# Mutating a minibinder against ribosomal protein bS6

The starting design is an 89-residue helical minibinder that lies across the strands of its target, small ribosomal subunit protein bS6 from Alphaproteobacteria.

Target: MPLYEHVFISRQDLSNAQAESLVEHFGSVLADNGGKVVDSEYWGLKTMAYKINKNRKGHYAFLKTDAPAPAVQEMERLMRLHDDVMRVMTIKVDEHPEGPSIQMQKREERDNRRERR

Starting binder: GIEDVLADGFDLIPLAIYFLFDGVDFYYDNPEFSKNKRKLYKNFLKLLVLEDEEEKKKVLKKMKKIAKKMKKILKKMLKIAKKEKKKNQ

Here is the predicted structure of the unmutated complex.
């Protein structure tokens, strides 16, 4: 079964909980269409630095999936129609690395520094 | 549209973002395009966590080079598709 990674970005004014619930929602969509979410991460609210003239933020979310192409296509279609989702990215990969992404490692390092204070 | 992003003068960073987020249909069918999209993706993820401005500039430069290559691949794909339609008439 093909392997994918997905990143989607939801609108800034959602709460963290609302943004996290979108990950669960789209994971269910994929499962209903014959796919499987192997793992997911919420990367937090991040500046969209590639838009220099408009400093916008968005909630970044990440999924690792094993799914047939039609299941991915249906999830992407629904993501793009969703009022809260601004951007969707899907990348076909050869493998799913174990353990947390570098994005989660950097987020945990920042959170630990804040708590020590 | 696709004709707008392929036009001369379209900025390479917006083009890179288009290929990452908007050009979904093309990466499933072409291995060379897909390989470069994966490289572009890895550099984009690196950009998200970098703090040093000189390292960010290096990653952005890589993303521009990859986007330019992907543009060439896409133009070649469209030219081949046009030839195949002519053969089938």
């Amino acid at each position: 079964m093909p392997l994918y990674e997905h990143v989607f970005i939801s609108r800034q004014d959602l709460s963290n909980a609302q943004a996290e619930s979108l990950v669960e929602h789209f994971g269910s969509v994929l499962a209903d269409n014959g796919g499987k979410v192997v793992d997911s991460e919420y990367w937090g609210l991040k500046t969209m630095a590639y838009k220099i003239n408009k400093n916008r933020k968005g909630h970044y979310a990440f999924l690792k999936t094993d799914a047939p192409a039609p299941a991915v296509q249906e999830m992407e279609r629904l993501m793009r129609l969703h009022d809260d989702v601004m951007r969707v990215m899907t990348i076909k990969v050869d493998e799913h690395p174990e353990g947390p992404s570098i994005q989660m490692q950097k987020r945990e390092e920042r959170d630990n520094r804040r708590e020590r204070r | 549209g696709i004709e707008d992003v392929l036009a001369d003068g379209f900025d390479l960073i917006p083009l890179a973002i288009y290929f990452l987020f908007d050009g979904v249909d093309f990466y499933y069918d072409n291995p060379e395009f897909s390989k470069n999209k994966r490289k572009l993706y890895k550099n984009f993820l690196k950009l998200l966590v970098l703090e040093d401005e000189e390292e960010k500039k290096k990653v952005l430069k890589k993303m521009k080079k990859i986007a330019k290559k992907m543009k060439k691949i896409l133009k070649k794909m469209l030219k081949i598709a046009k030839k195949e339609k002519k053969k089938n008439q």

The binder's third helix runs along the target, with Tyr41 hydrogen-bonded to target Glu5. Binder Leu20, Phe21, Tyr41 and Phe44 gather around target Met89, while binder Asp22 forms a salt bridge with target Arg87. All structures and outcomes here are computed predictions, untested by experiment.

## p.Phe21Trp

Problem: This mutant and the starting design bind about equally. True or false?

Solution: True, as predicted. The larger ring keeps the loop's contacts with target Ile9, Arg87, Val88 and Met89 and reaches Val7, but the backbone hydrogen bond to Arg80 goes. The starting design stays.

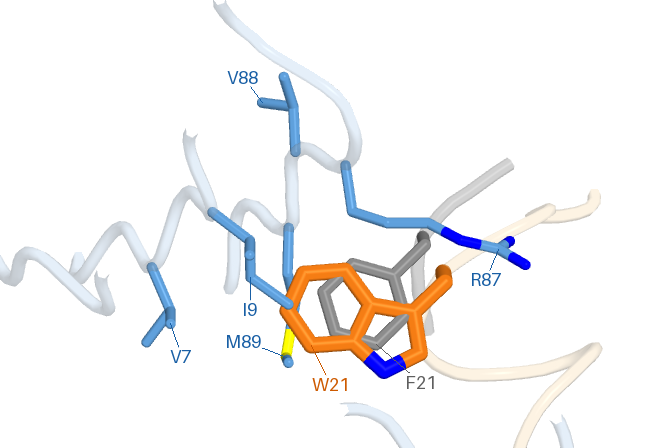
p.Phe21Trp near target Val7, Ile9 and Met89, with the old side chain gray, the new orange and target residues blue. In every panel, a dashed line is a polar contact in that particular model; the discussion ignores those that don't recur across predictions.

## p.Ser34Asn

Problem: Is this mutation harmful or helpful to the complex?

Solution: Neither, in the model, and it is not kept. Both serine and asparagine lack lasting target contact at this third-helix position.

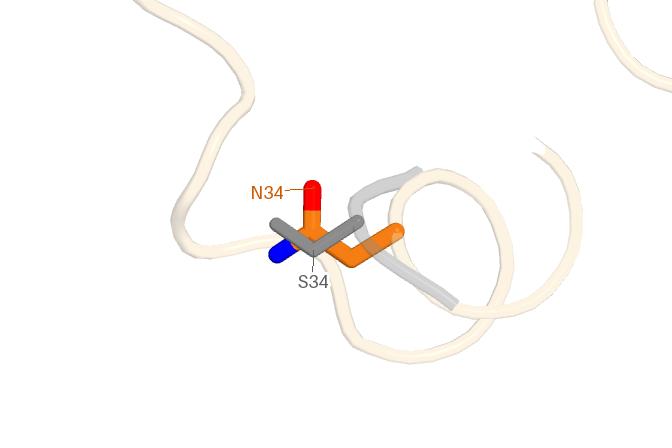
p.Ser34Asn, with no target residue close enough to draw.

## p.Phe21Trp, p.Asp22Asn, p.Lys37Arg, p.Arg38Gln

Problem: Do these mutations improve complementarity at the interface?

Solution: Yes, predicted binding improves, and this becomes the best design so far. Trp21 adds target Val7, while Asn22 gives up the Arg87 salt bridge. Arg37 and Gln38 hydrogen-bond to the target backbone at Thr90 and Lys92, where their predecessors only touched Ile91. Binder Phe26 gains target Gln73. The new bonds may help, but no single mutation can be credited.

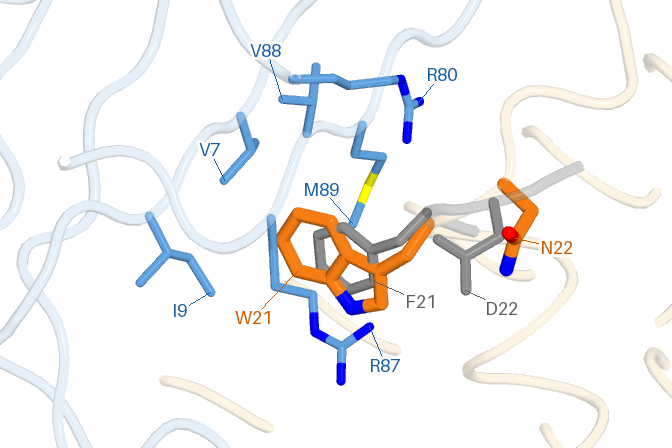
p.Phe21Trp and p.Asp22Asn near target Val7, Arg80, Arg87 and Met89.

## p.Leu20Gln, p.Phe26Leu, p.Tyr41Phe, p.Leu48Lys

Problem: I'd be much obliged if you could tell me whether these mutations improve affinity.

Solution: No, predicted affinity drops sharply, and the mutant cannot be placed reliably. Polar side chains replace the leucines that met target Met89 and Tyr60, the loop loses a ring, and position 41 loses the hydroxyl that bonded to Glu5. Any of these could contribute.

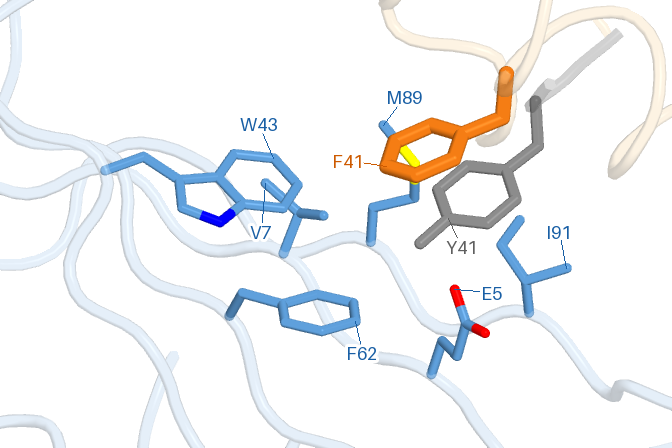
p.Tyr41Phe, laid onto the earlier pose, near target Glu5, Met89 and Ile91.

## p.Asn22Asp, p.Phe26Ile, p.Arg37Glu, p.Tyr41Gln

Problem: This mutant and the best design so far bind about equally. True or false?

Solution: False; predicted binding is far worse, with no dependable pose. Glu37 cannot donate arginine's hydrogen bond to the target's Thr90 backbone, and Gln41 lacks the ring that covered Met89 and Ile91. These are plausible causes, inseparable here from the loop mutations.

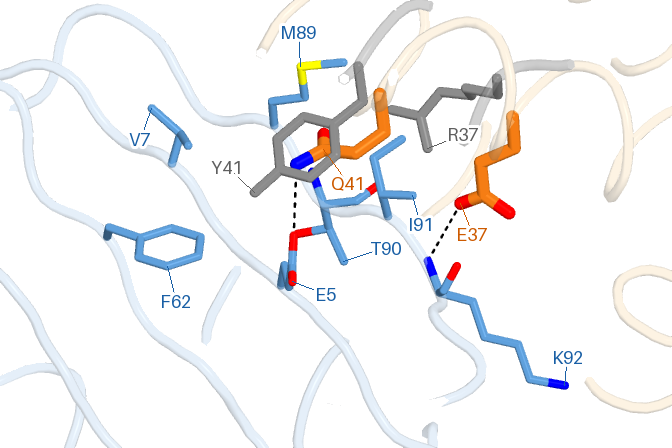
p.Tyr41Gln and p.Arg37Glu near target Glu5, Met89, Thr90 and Ile91.

## p.Trp21Phe, p.Phe26Lys, p.Arg37Phe, p.Gln38Lys

Problem: Are these mutations harmful or helpful?

Solution: Harmful, the model predicts. Phe21 loses target Val7 and Arg80, and Lys26 leaves the patch around Tyr4. Phe37 and Lys38 touch Ile91 but make no hydrogen bonds to the target backbone. Much of what the earlier improvement added is undone.

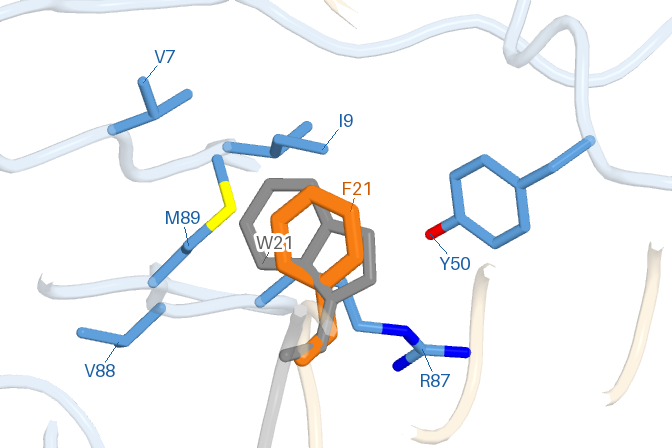
p.Trp21Phe near target Val7, Ile9, Arg87 and Met89.

## p.Tyr41Phe

Problem: Does this mutation improve complementarity?

Solution: No, predicted binding worsens greatly. The ring still meets target Met89 and Ile91 and adds Val7, but the Glu5 hydrogen bond is gone. The pose shifts, and binder Arg37 and Gln38 lose packing against target Ile91 and Lys92. Only a hydroxyl is removed, which suggests that its bond to the carboxylate holds the helix in register.

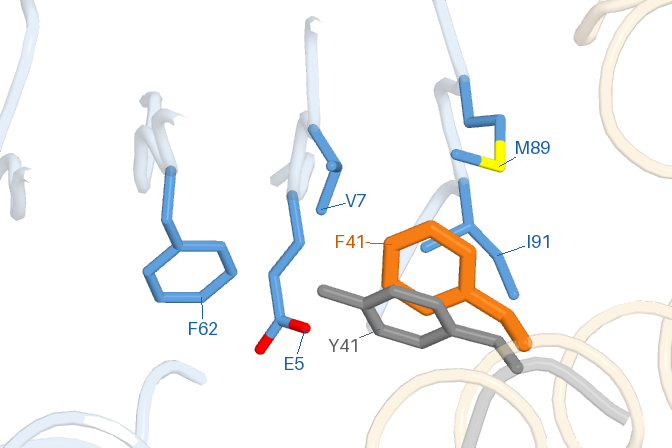
p.Tyr41Phe near target Glu5, Val7, Met89 and Ile91.

## p.Phe26Ala

Problem: Could you kindly tell me whether this mutation improves affinity?

Solution: No, predicted affinity is steady, and Phe26 stays. Alanine gives up target Tyr4, Val72, Gln73 and Thr90, and binder Trp21 loses its bond to target Arg80. The contacts do not explain why this costs so little.

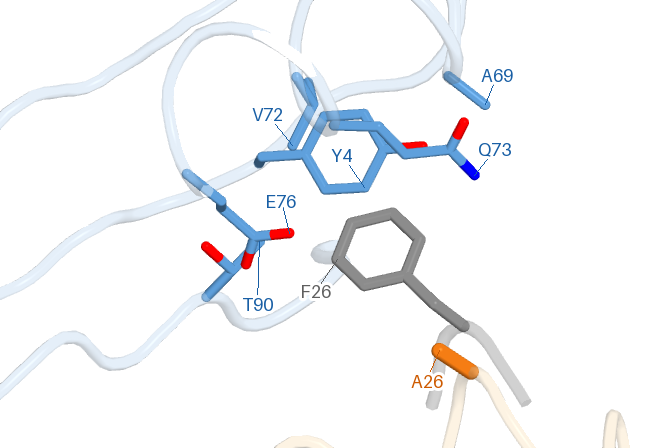
p.Phe26Ala near target Tyr4, Val72, Gln73 and Thr90.

## p.Phe26Gln, p.Tyr41Phe, p.Leu47Ile, p.Glu51Ala

Problem: This mutant binds about as well as the best design so far. True or false?

Solution: False; it is predicted to bind far worse. Phe41 touches target Glu5 but cannot hydrogen-bond to it. Gln26, Ile47 and Ala51 make no lasting contact, and the shifted pose brings binder Asp25 near the like-charged target Glu76. Since p.Tyr41Phe alone is so costly, it may be explanation enough.

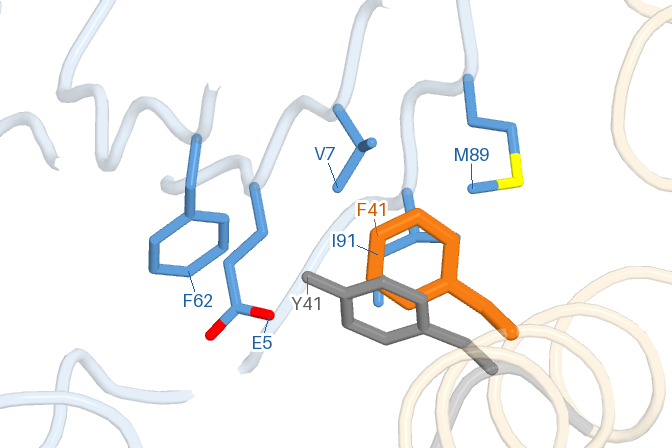
p.Tyr41Phe near target Glu5, Val7, Phe62 and Met89.

## p.Gln38Arg

Problem: Is this mutation harmful or helpful?

Solution: Neither; it is computed to be roughly neutral, and Gln38 stays. Arginine trades the hydrogen bond to target Lys92's backbone for contact with Ile91, so that bond appears dispensable.

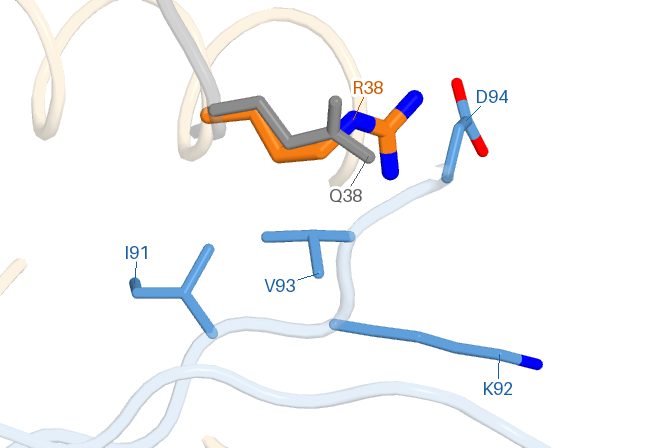
p.Gln38Arg near target Ile91, Lys92, Val93 and Asp94.

## p.Trp21Leu

Problem: Does this mutation improve the fit to the target?

Solution: No, predicted binding worsens. Leucine keeps target Arg87 and Met89 but loses Val7, Ile9, Val88 and the Arg80 bond. Binder Tyr41 also slips off target Met89. A broad aromatic ring seems to cover this largely nonpolar patch better.

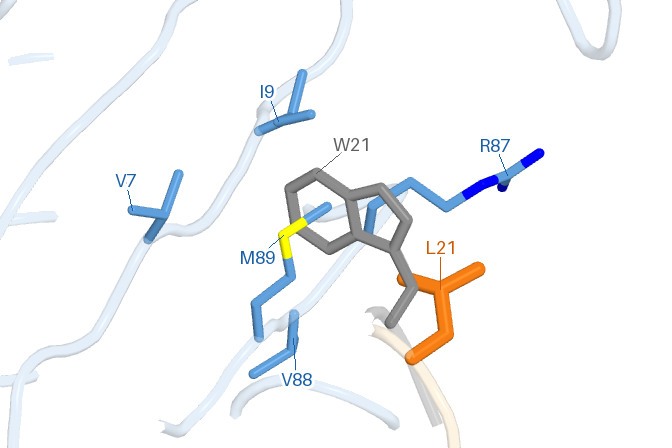
p.Trp21Leu near target Val7, Ile9, Val88 and Met89.

## p.Phe44Arg, p.Leu47Phe, p.Leu48Phe, p.Glu51Arg

Problem: I'd be obliged to learn whether these mutations improve affinity.

Solution: No, predicted affinity falls steeply, and the pose is uncertain. Arg44 puts a charge where a ring met target Met89, and Arg51 could repel target Arg110 and Arg113, which glutamate grazed. Bulkier rings also replace the leucines against Tyr50 and Tyr60, so the cause is unresolved.

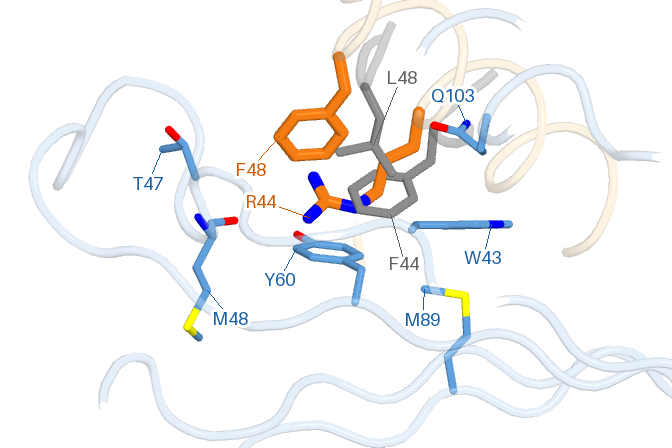
p.Phe44Arg and p.Leu48Phe, laid onto the earlier pose, near target Trp43, Tyr60 and Met89.

## p.Leu20Ile, p.Phe26Asn, p.Leu45Met, p.Leu48Tyr

Problem: This mutant and the best design so far bind about equally. True or false?

Solution: False; modelled binding is far worse. Ile20 and Met45 keep their predecessors' contacts, Asn26 loses contact, and Tyr48 gains a hydrogen bond to target Tyr60. However, binder Tyr41 and Phe44 lose packing against target Glu5 and Met89. The bulkier Tyr48 may lever the helix away, though it is not tested alone.

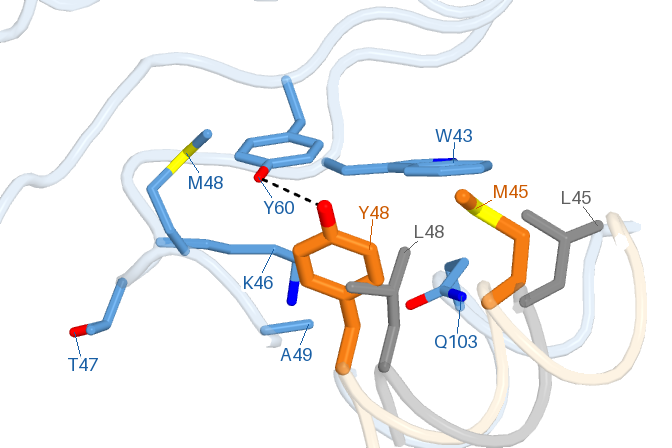
p.Leu48Tyr and p.Leu45Met near target Trp43, Ala49, Tyr60 and Gln103.

## p.Ile17Glu

Problem: Is this mutation harmful or helpful?

Solution: Helpful, by prediction, and this becomes the best design so far. By now Ile17, in the second helix, has no lasting target contact, whereas glutamate hydrogen-bonds to the backbone of target Tyr50. A carboxylate suits an exposed loop amide and may tether this edge. Binder Asn22 also gains a backbone bond with target Thr90, and binder Val24 meets target Tyr4 and Val72, although Trp21's bond to target Arg80 goes.

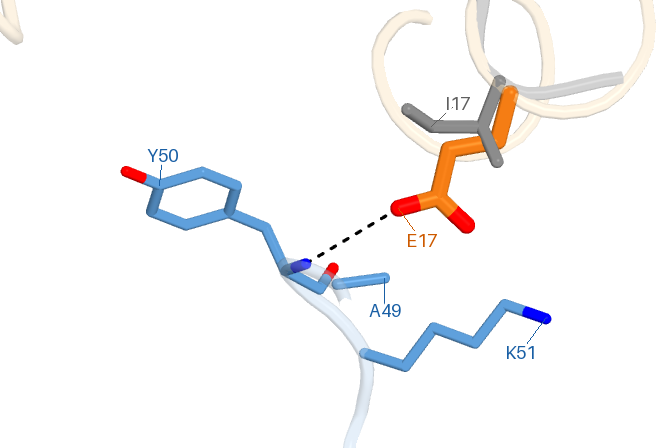
p.Ile17Glu near target Ala49, Tyr50 and Lys51.

## p.Glu17Phe, p.Tyr41His, p.Phe44Trp, p.Glu51Lys

Problem: Do these mutations improve complementarity?

Solution: No, predicted binding worsens greatly, and the pose shifts. Phe17 touches target Tyr50 without bonding to it, His41 makes no bond to Glu5, and Lys51 loses glutamate's salt bridge with Arg110. Trp44 adds Val7 and Tyr60, but that apparently cannot offset the polar losses.

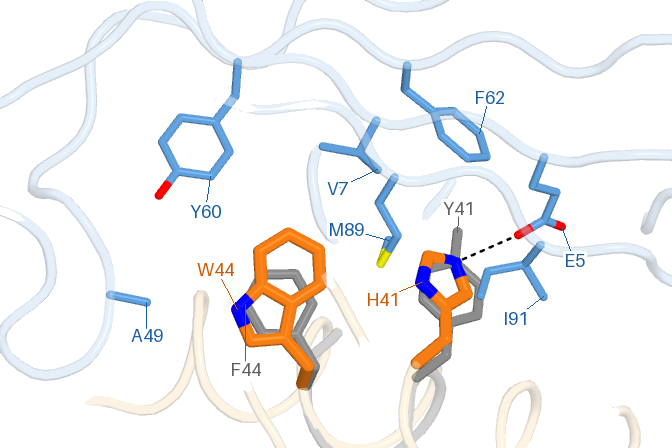
p.Tyr41His and p.Phe44Trp near target Glu5, Val7, Tyr60 and Met89.

## p.Gly23Val, p.Val24Pro, p.Leu60Glu, p.Lys72Pro

Problem: Would you kindly tell me whether these mutations improve affinity?

Solution: No, predicted affinity drops. Pro24 loses valine's contacts with target Tyr4, Val72 and Thr90 and its backbone bond to Glu76. Glu60 leaves target Tyr50, and binder Asn22 loses its bond with target Thr90. Val23 may strain the loop, and Pro72, away from the interface, may disrupt the fourth helix.

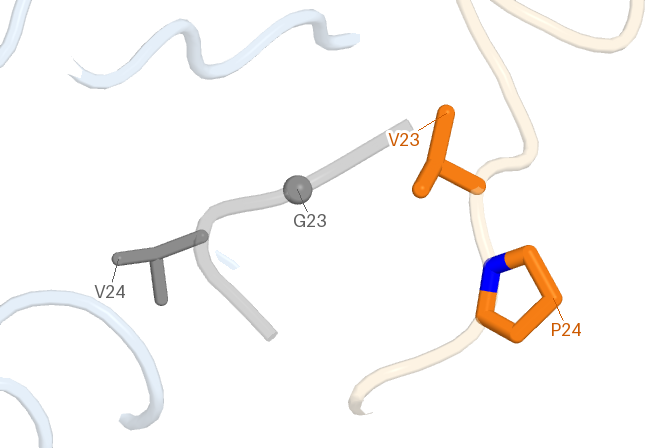
p.Val24Pro and p.Gly23Val, with the old binder laid onto the new pose and no target residue close enough to draw.

## p.Glu17Phe, p.Phe44Leu, p.Leu48Phe, p.Glu51Phe

Problem: This mutant binds about as well as the best design so far. True or false?

Solution: False; predicted binding is far worse. Leu44 keeps target Met89, and Phe48 adds Gln103, but Phe17 and Phe51 forfeit the Tyr50 hydrogen bond and Arg110 salt bridge. The pose shifts. Added nonpolar surface seems a poor substitute for these polar pairings.

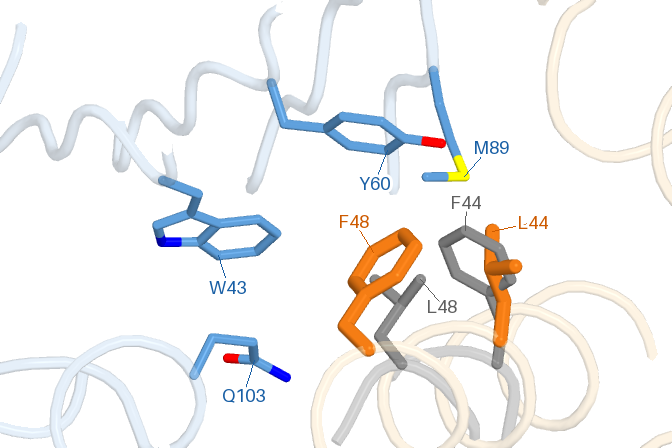
p.Leu48Phe and p.Phe44Leu near target Trp43, Tyr60, Met89 and Gln103.

## p.Glu17Lys, p.Tyr41Arg, p.Leu47Phe, p.Val49Leu

Problem: Are these mutations harmful or helpful?

Solution: Very harmful in the prediction, and the binder adopts a different pose. Lys17 and Phe47 lose target Tyr50, while Leu49 leaves Ile102, Gln103 and Lys106 for Trp43. Arg41 bonds to the Thr90 backbone instead of Glu5 and sits near the like-charged Arg80. Positive charge does not appear to replace tyrosine here.

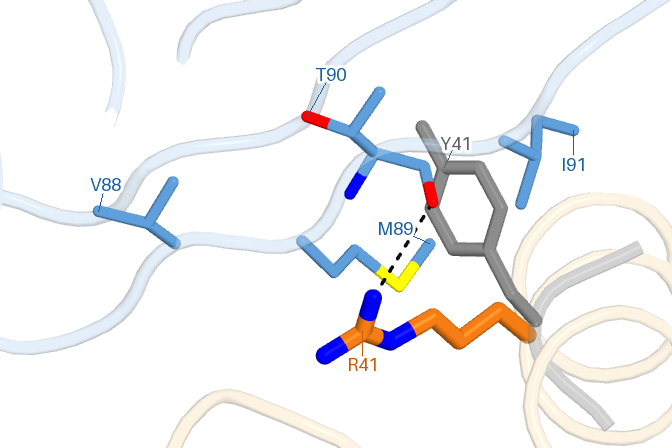
p.Tyr41Arg, with the old binder laid onto the new pose, near target Val88, Met89, Thr90 and Ile91.

## What bS6 wants from a binder

The best design overall carries p.Ile17Glu, p.Phe21Trp, p.Asp22Asn, p.Lys37Arg and p.Arg38Gln. It is predicted to bind better than the start, with a confidently modelled interface.

Final binder: GIEDVLADGFDLIPLAEYFLWNGVDFYYDNPEFSKNRQKLYKNFLKLLVLEDEEEKKKVLKKMKKIAKKMKKILKKMLKIAKKEKKKNQ

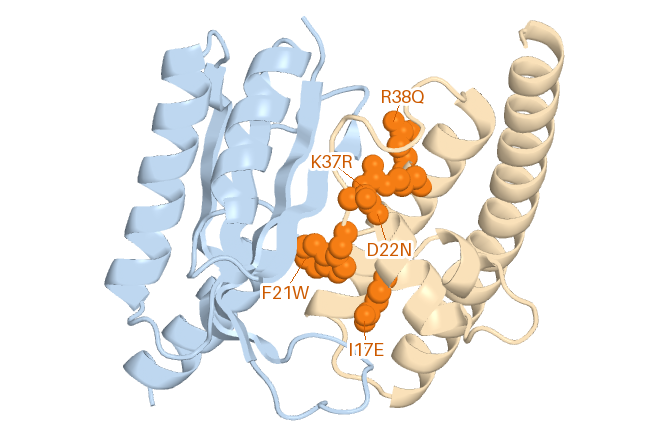
The final complex, with the target pale blue, the binder pale orange and side chains that differ from the start as orange spheres.

The predictions favor a nonpolar core around target Met89, held in place by specific hydrogen bonds. Binder position 41 needs tyrosine, with its ring against target Met89 and Ile91 and its hydroxyl on Glu5. Position 21 prefers an aromatic ring, and position 17 gains from a glutamate that reaches the target's Tyr50 backbone.

Evidence from combined mutations is less certain, but favors keeping binder Leu20, Phe44 and Leu48 in the core, Gly23 and Val24 in the loop, Arg37 against the target's Thr90 backbone and Glu51 opposite target Arg110. Positions 26, 34 and 38 tolerate the single mutations tried.

The predictions argue against removing the Tyr41 hydroxyl or shrinking position 21 to leucine. More tentatively, they discourage charges in the core, bulky rings at position 48, prolines in the contact loop or a helix, and trading polar pairings for extra nonpolar contact.